Side-chain swaps in a minibinder against a bacterial YCII-related domain-containing protein

Target: MASVLCAQEEKKPADKNTGKKQFVYVLKLRPDLLKEENWKEADNAAVGRHFNYLKNLLAEGTLIFAGRTDVMNENTFGIAVFWATDESAAQKIMAGDAAVQAGVMTAQLLPFKVALIQNNSK

Starting binder, 92 residues: SRAVREARRAIERVFRKVRERLDRVVETGELDEESVEYMLDGAQRRMNAAIDEGDLTEAEKERFKRRVERELQEDMADFRIRFRAARRARGE

Predicted complex (target, then binder):
Amino acid sequence: MASVLCAQEEKKPADKNTGKKQFVYVLKLRPDLLKEENWKEADNAAVGRHFNYLKNLLAEGTLIFAGRTDVMNENTFGIAVFWATDESAAQKIMAGDAAVQAGVMTAQLLPFKVALIQNNSK
Amino acid sequence: SRAVREARRAIERVFRKVRERLDRVVETGELDEESVEYMLDGAQRRMNAAIDEGDLTEAEKERFKRRVERELQEDMADFRIRFRAARRARGE
């Protein structure tokens, strides 16, 4: 019976995350960078690399989703929700973000659970 | 009014910096179009916050925000044309 079920089921190529846990890192912009006049070229470049880093995590199946608030005040934040084997691996993923490395943003890592998510086939 | 003139000058300084940055990306290819859009969206949100903090009437704030949006859209459209042409010239 089990071998018949395996033979009839389509393989799940995205199951690279089997056995992994979910995490979020919460990003907050450095407070002075809430003001456009305080941005330097290096800050902008770091944000560009940060966005590309998240795109690469998404393409490899690590990132589940990312977003940021639509307002610009002291409560502005972003999130990256992703798979990692354990907290040590999750810390390395967060530390690899160029915005964190450059000090443009601070980040806080938390264990997480995606309870509901829209099925997007695009 | 003085508040309107000050807001205009501040916005003009930001756009000068934005355009210099876009020129550099066209030249170097260091960012892709999607990353530039993300970066400019951030700049727009910060400019809108500065407009809201200004000593302006609600009507003046709306006019400045609409101008910022229009000018960023125009600059992004110009950037896309120039960026793609530069990539073709490099054989990419």

The site was a mostly helical stretch of the target from Leu33 to Lys55, together with Leu29, Arg68, Asp70 and Met72. The binder faced it with its first two helices and the loop between them. All structures and effects here were computed, not measured by experiment. Each mutant was compared with the parent, meaning the best design so far. Residues belong to the binder unless marked as the target's.

1. Lys17Val/Arg46Lys. Lys17, in helix 1, grazed target Trp39, while Arg46, in helix 2, lay against target Leu34, Trp39 and Met72 and salt-bridged target Glu36. Modeling suggested that the binder lost much of its affinity, so the parent stayed. No reliable bound structure emerged, leaving no contacts to explain the loss.

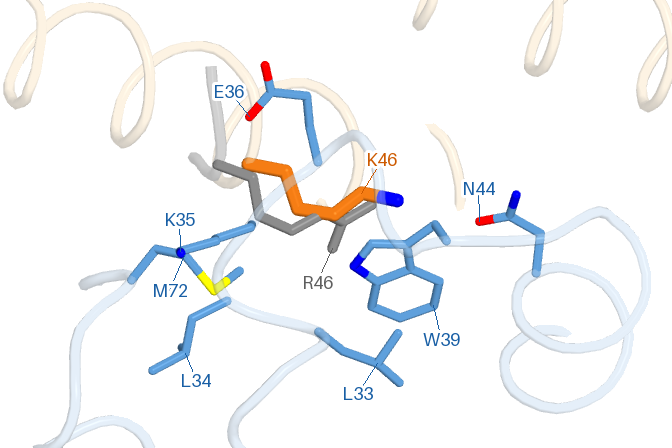
Arg46Lys near target Leu34, Glu36, Trp39 and Met72, with the old side chain gray, the new one orange and target residues blue. The close-ups each come from a single predicted structure, whose polar contacts are dashed; a bond that most other predictions lack is treated as absent in the text.

2. Met39Leu. Met39, in helix 2, rested on target Asn44. Against the parent, this swap raised predicted affinity sharply and was carried forward. Leu39 kept that contact and added target Val47, although Glu34 left target Phe51. A branched, less flexible hydrophobe probably fitted this helix face more snugly.

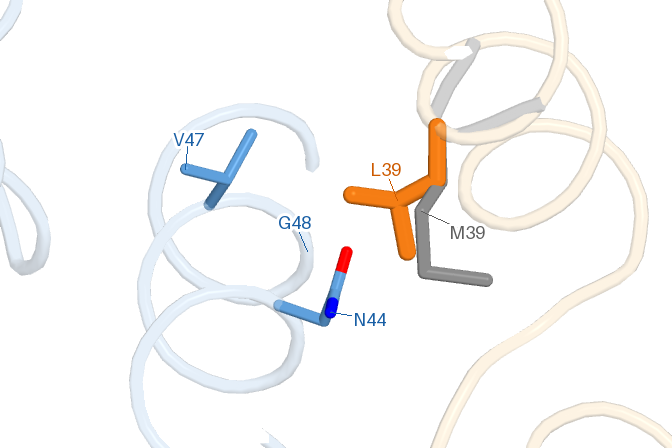
Met39Leu with target Asn44, Val47 and Gly48.

3. Arg21Phe/Arg45Leu. Arg21, in helix 1, touched target Asn44 and paired with target Glu36. Arg45, in helix 2, paired with target Asp70 but sat near target Arg68. The mutant's predicted hold was stronger, and it became the parent. Phe21 stayed on target Asn44, and Leu45 covered target Asp70 and Met72. Relief of charge repulsion may have helped offset the lost salt bridges, though neither swap was tested alone.

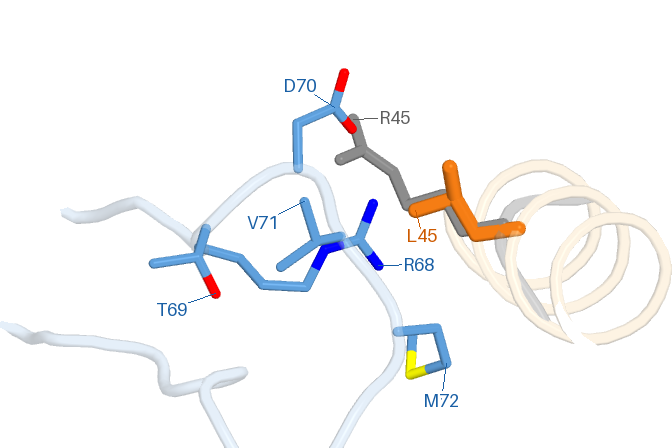
Arg45Leu with target Arg68, Asp70 and Met72.

4. Lys17Thr/Glu34Arg. Lys17 hydrogen-bonded to the target backbone at Glu37 and Trp39, and Glu34, in helix 2, salt-bridged target Lys55. For this pair, predicted binding got worse, and it was dropped. Thr17 made no lasting contact, and Arg34 only brushed target Phe51 and Lys55. Either lost polar link could have been responsible.

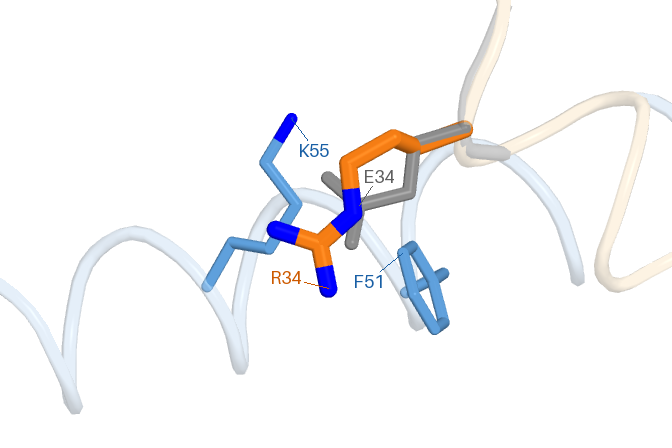
Glu34Arg with target Phe51 and Lys55.

5. Ser35Thr. Ser35, in helix 2, sat against target Gly48. Modeling suggested that affinity fell, so the parent stood. Thr35 added packing on target Phe51 and a hydrogen bond to target Asn52, while Met47 left target Glu36. These contacts did not readily explain the decline.

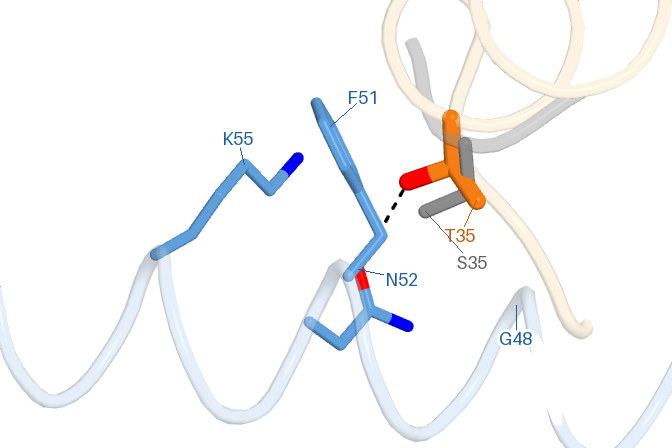
Ser35Thr with target Gly48, Phe51 and Asn52.

6. Phe21Val/Asp32Glu/Arg46Gln. Phe21 touched target Asn44, the loop's Asp32 paired with target Lys55, and Arg46 lay across the target's Leu34, Glu36, Trp39 and Met72 patch. Relative to the parent, computed affinity dropped steeply, and the swaps were discarded. Val21 and Glu32 kept their partners, but neutral Gln46 lost the salt bridge along with target Leu34 and Met72, making it the likeliest cause.

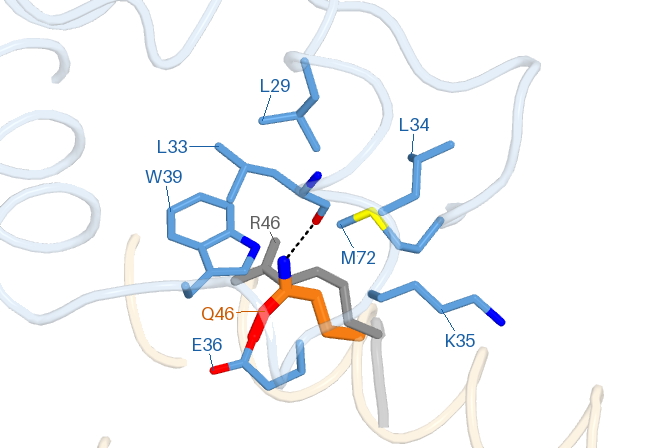
Arg46Gln with target Leu34, Glu36, Trp39 and Met72.

7. Arg24Tyr/Glu53Ser. Arg24, in helix 1, salt-bridged target Glu41, and Glu53, in helix 2, did the same with target Lys35. The modeled hold was about unchanged, and the parent remained. Tyr24 still leaned on target Glu41, while Ser53 had no steady partner. Both bridges looked dispensable, though a new one from Glu30 to target Arg49 may have compensated.

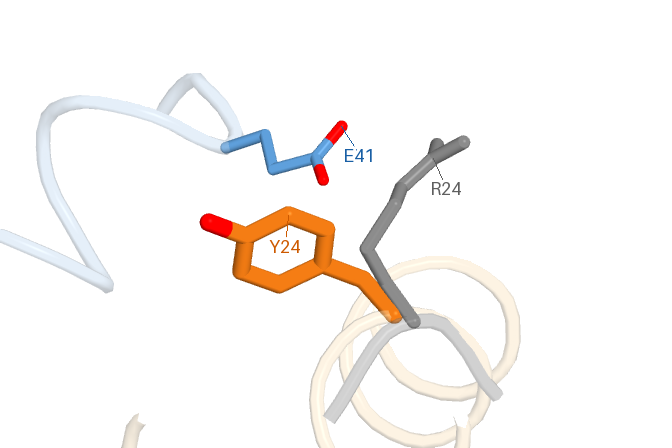
Arg24Tyr with target Glu41.

8. Asp32Asn/Ala43Leu/Arg46Thr. Asp32 paired with target Lys55, Ala43 in helix 2 skimmed target Glu36, and Arg46 occupied its usual patch. Here predicted binding got much worse, and nothing was kept. Asn32 hydrogen-bonded to target Asn52 instead, Leu43 gained nothing, and Thr46 reached only target Lys35 and Glu36. The lost charges and shorter reach at 46 probably cost the most.

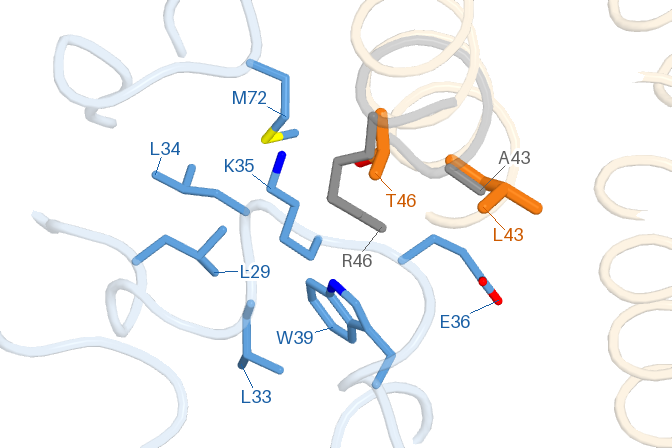
Arg46Thr and Ala43Leu with target Lys35, Glu36, Trp39 and Met72.

9. Glu34Asp/Glu53Ala. These glutamates paired with target Lys55 and Lys35, respectively. Modeling suggested that the binder roughly retained its affinity, and the parent stayed. Asp34 preserved its salt bridge despite being shorter. Ala53 lost contact, again implying that this position contributed little.

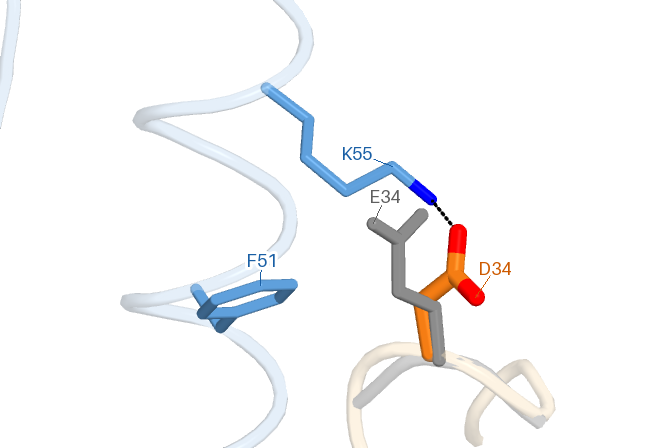
Glu34Asp with target Phe51 and Lys55.

10. Val18Ile/Leu31Phe/Ser35Thr. Val18, in helix 1, grazed target Glu36, while the loop's Leu31 and Ser35 both met target Gly48. With the parent as baseline, the set raised predicted affinity and was adopted. Ile18 remained marginal, Phe31 spread over target Ala45, Gly48 and Arg49, and Thr35 added packing on target Phe51 and hydrogen bonds to target Asn52 and Lys55. Glu30 also paired with target Arg49. Small target side chains plausibly left room for a flat ring. Since Ser35Thr alone had scored worse, the gain apparently needed its companions.

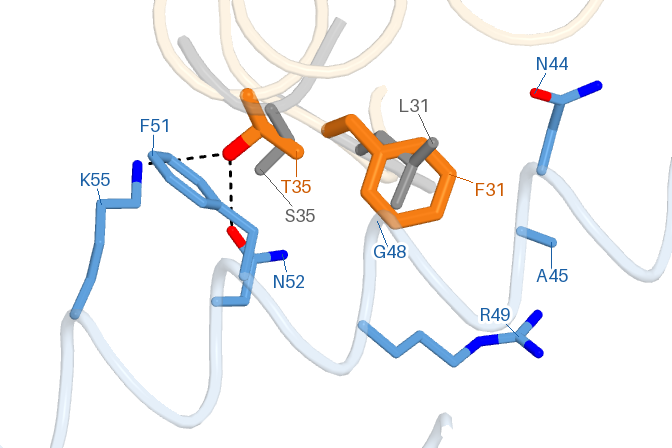
Ser35Thr and Leu31Phe with target Ala45, Gly48, Arg49, Phe51, Asn52 and Lys55.

11. Ala50Gly/Phe83Asp. Neither Ala50, in helix 2, nor Phe83, in helix 3, had a steady target contact. This mutant's computed hold was stronger, and it became the parent. The new residues made no steady contact either, so the interface offered no explanation.

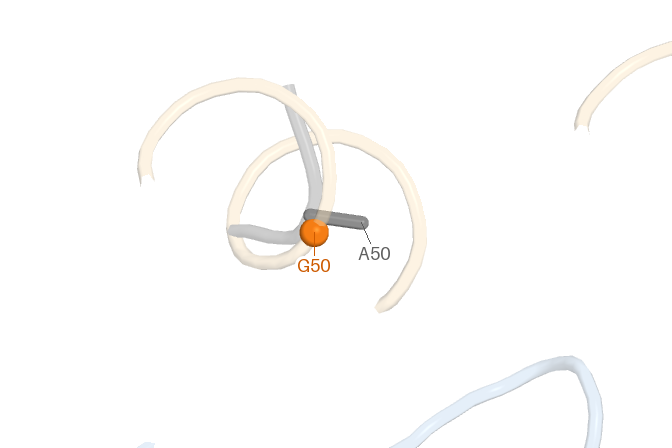
Ala50Gly, with no target residue near enough to show.

12. Thr35Lys. Thr35 nestled against target Gly48 and Phe51 and hydrogen-bonded to target Asn52 and Lys55. With this swap, predicted binding got far worse, and threonine stayed. The lysine kept target Phe51 and Asn52 but left target Gly48 and brought a positive charge beside target Lys55. Repulsion and excess length were the likely problems.

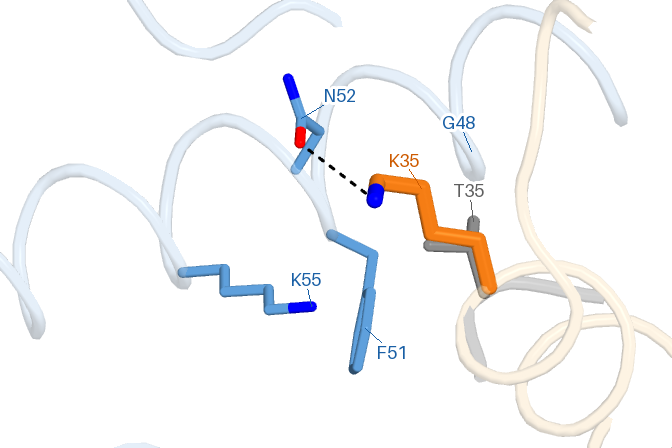
Thr35Lys with target Gly48, Phe51, Asn52 and Lys55.

13. Val14Thr/Glu34Asn/Leu45Met. Val14, in helix 1, touched target Glu36, Glu34 met target Phe51 and Lys55, and Leu45 covered target Asp70 and Met72. Modeling suggested little change in affinity, so the parent stood. Thr14 kept its contact, Asn34 replaced the salt bridge with a hydrogen bond, and Met45 also reached target Arg68. A neutral polar residue therefore seemed adequate at 34.

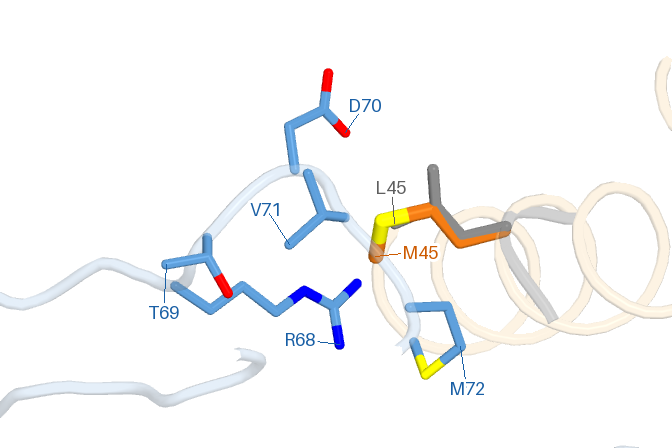
Leu45Met with target Arg68, Asp70 and Met72.

14. Glu30Asp/Phe31Tyr/Arg46Lys. In the loop, Glu30 paired with target Arg49 and Phe31 covered target Ala45, Gly48 and Arg49, while Arg46 held its patch. Against the parent, predicted affinity fell heavily, and the set was dropped. Asp30 lost contact, Tyr31 kept only target Gly48, and Lys46 retained the bridge to target Glu36 but lost target Leu34. Lysine may have lacked the packing of arginine's broad, flat tip, but the loop losses could also explain the result.

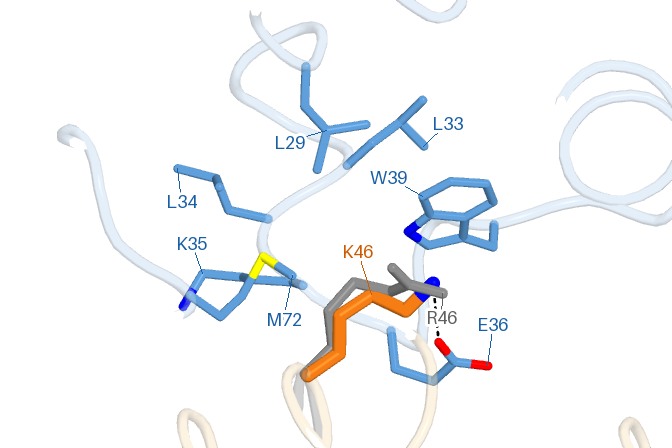
Arg46Lys with target Leu34, Glu36, Trp39 and Met72.

15. Ile18Arg/Arg24Glu. Ile18 skimmed target Glu36, and Arg24 paired with target Glu41. The mutant's modeled hold was essentially the same, and the parent remained. Arg18 formed a salt bridge with target Glu36, while Glu24 faced a like charge in target Glu41. The effects may have canceled, or both may have been small.

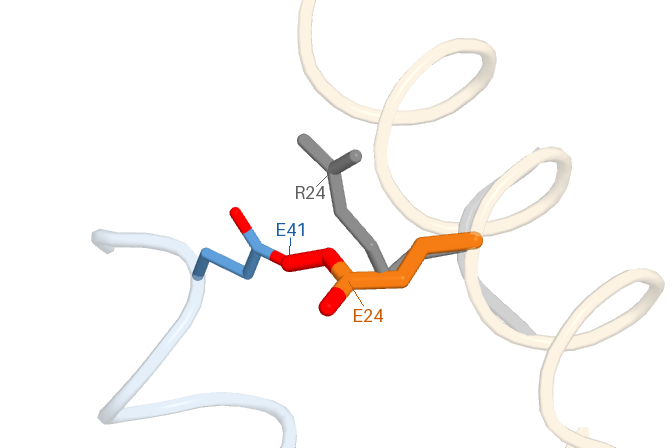
Arg24Glu with target Glu41.

16. Arg24Glu/Phe31Met/Asp41Trp. Arg24 paired with target Glu41, Phe31 lay over target Ala45, Gly48 and Arg49, and Asp41, in helix 2, brushed target Arg68. This time predicted binding got worse, and the swaps were not kept. Trp41 gained target Arg68 and Asp70, but Glu24 again faced a like charge, Met31 made only glancing contact, and Phe21 came off the target. Losing the ring at 31 plausibly contributed.

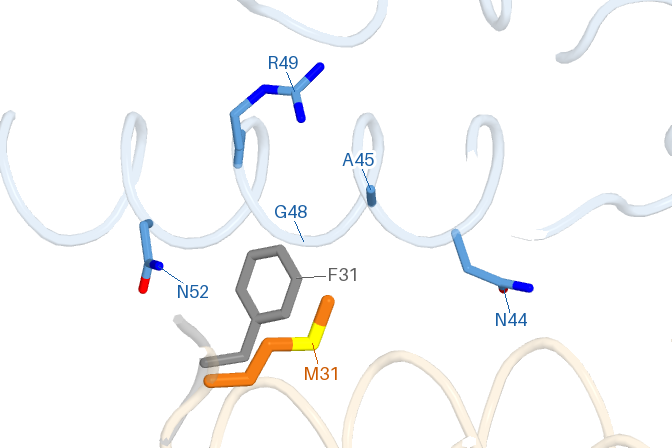
Phe31Met with target Asn44, Ala45, Gly48 and Arg49.

17. Tyr38Val. Tyr38, in helix 2, rested on target Phe51 and Arg68. Modeling suggested that affinity held about steady, and the parent stayed. Val38 kept only target Phe51, so the ring's contact with target Arg68 seemed to add little.

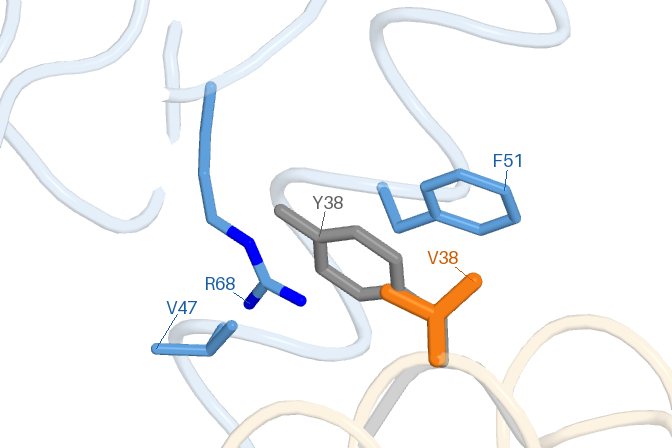
Tyr38Val with target Val47, Phe51 and Arg68.

18. Phe21Gln/Tyr38Phe/Leu45Phe. Phe21 touched target Glu41 and Asn44, Tyr38 target Phe51 and Arg68, and Leu45 target Asp70 and Met72. The set kept predicted affinity near baseline and did not displace the parent. Gln21 hydrogen-bonded to target Asn44, Phe38 added target Val47, and Phe45 lost target Met72. These positions appeared tolerant, though opposing effects could have been hidden.

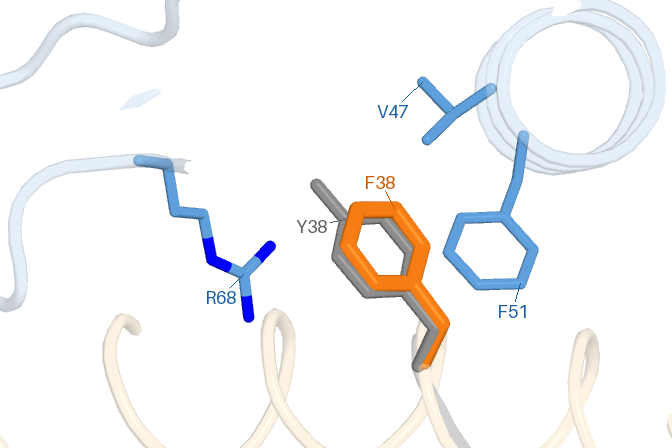
Tyr38Phe with target Val47, Phe51 and Arg68.

The best design was mutant 11, carrying Val18Ile/Arg21Phe/Leu31Phe/Ser35Thr/Met39Leu/Arg45Leu/Ala50Gly/Phe83Asp. It had a confidently modeled interface and was predicted to bind far better than the start.

Final binder: SRAVREARRAIERVFRKIREFLDRVVETGEFDEETVEYLLDGAQLRMNAGIDEGDLTEAEKERFKRRVERELQEDMADFRIRDRAARRARGE

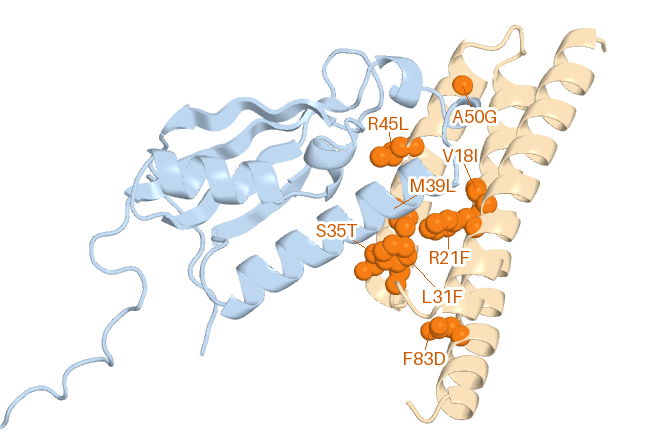
The final complex, with the target pale blue, the binder pale orange and side chains changed from the start as orange spheres.

Overall, the predictions favored Arg46, with its charge on target Glu36 and its length across target Leu34, Trp39 and Met72. Every mutant replacing it fared far worse, although each carried other swaps. Along the target helix from Asn44 to Lys55, they favored Leu39, the clearest single gain, and Phe31 together with a small polar Thr35. Near target Lys55, acidic or neutral polar residues suited 34, and Asp32 supplied a salt bridge. An uncharged hydrophobe suited 45, while 21, 24, 38 and 53 allowed more variety. The changes to avoid, by these predictions, were replacing Arg46, putting lysine at 35 and, less certainly, putting arginine at 34, shortening Lys17 or replacing Phe31.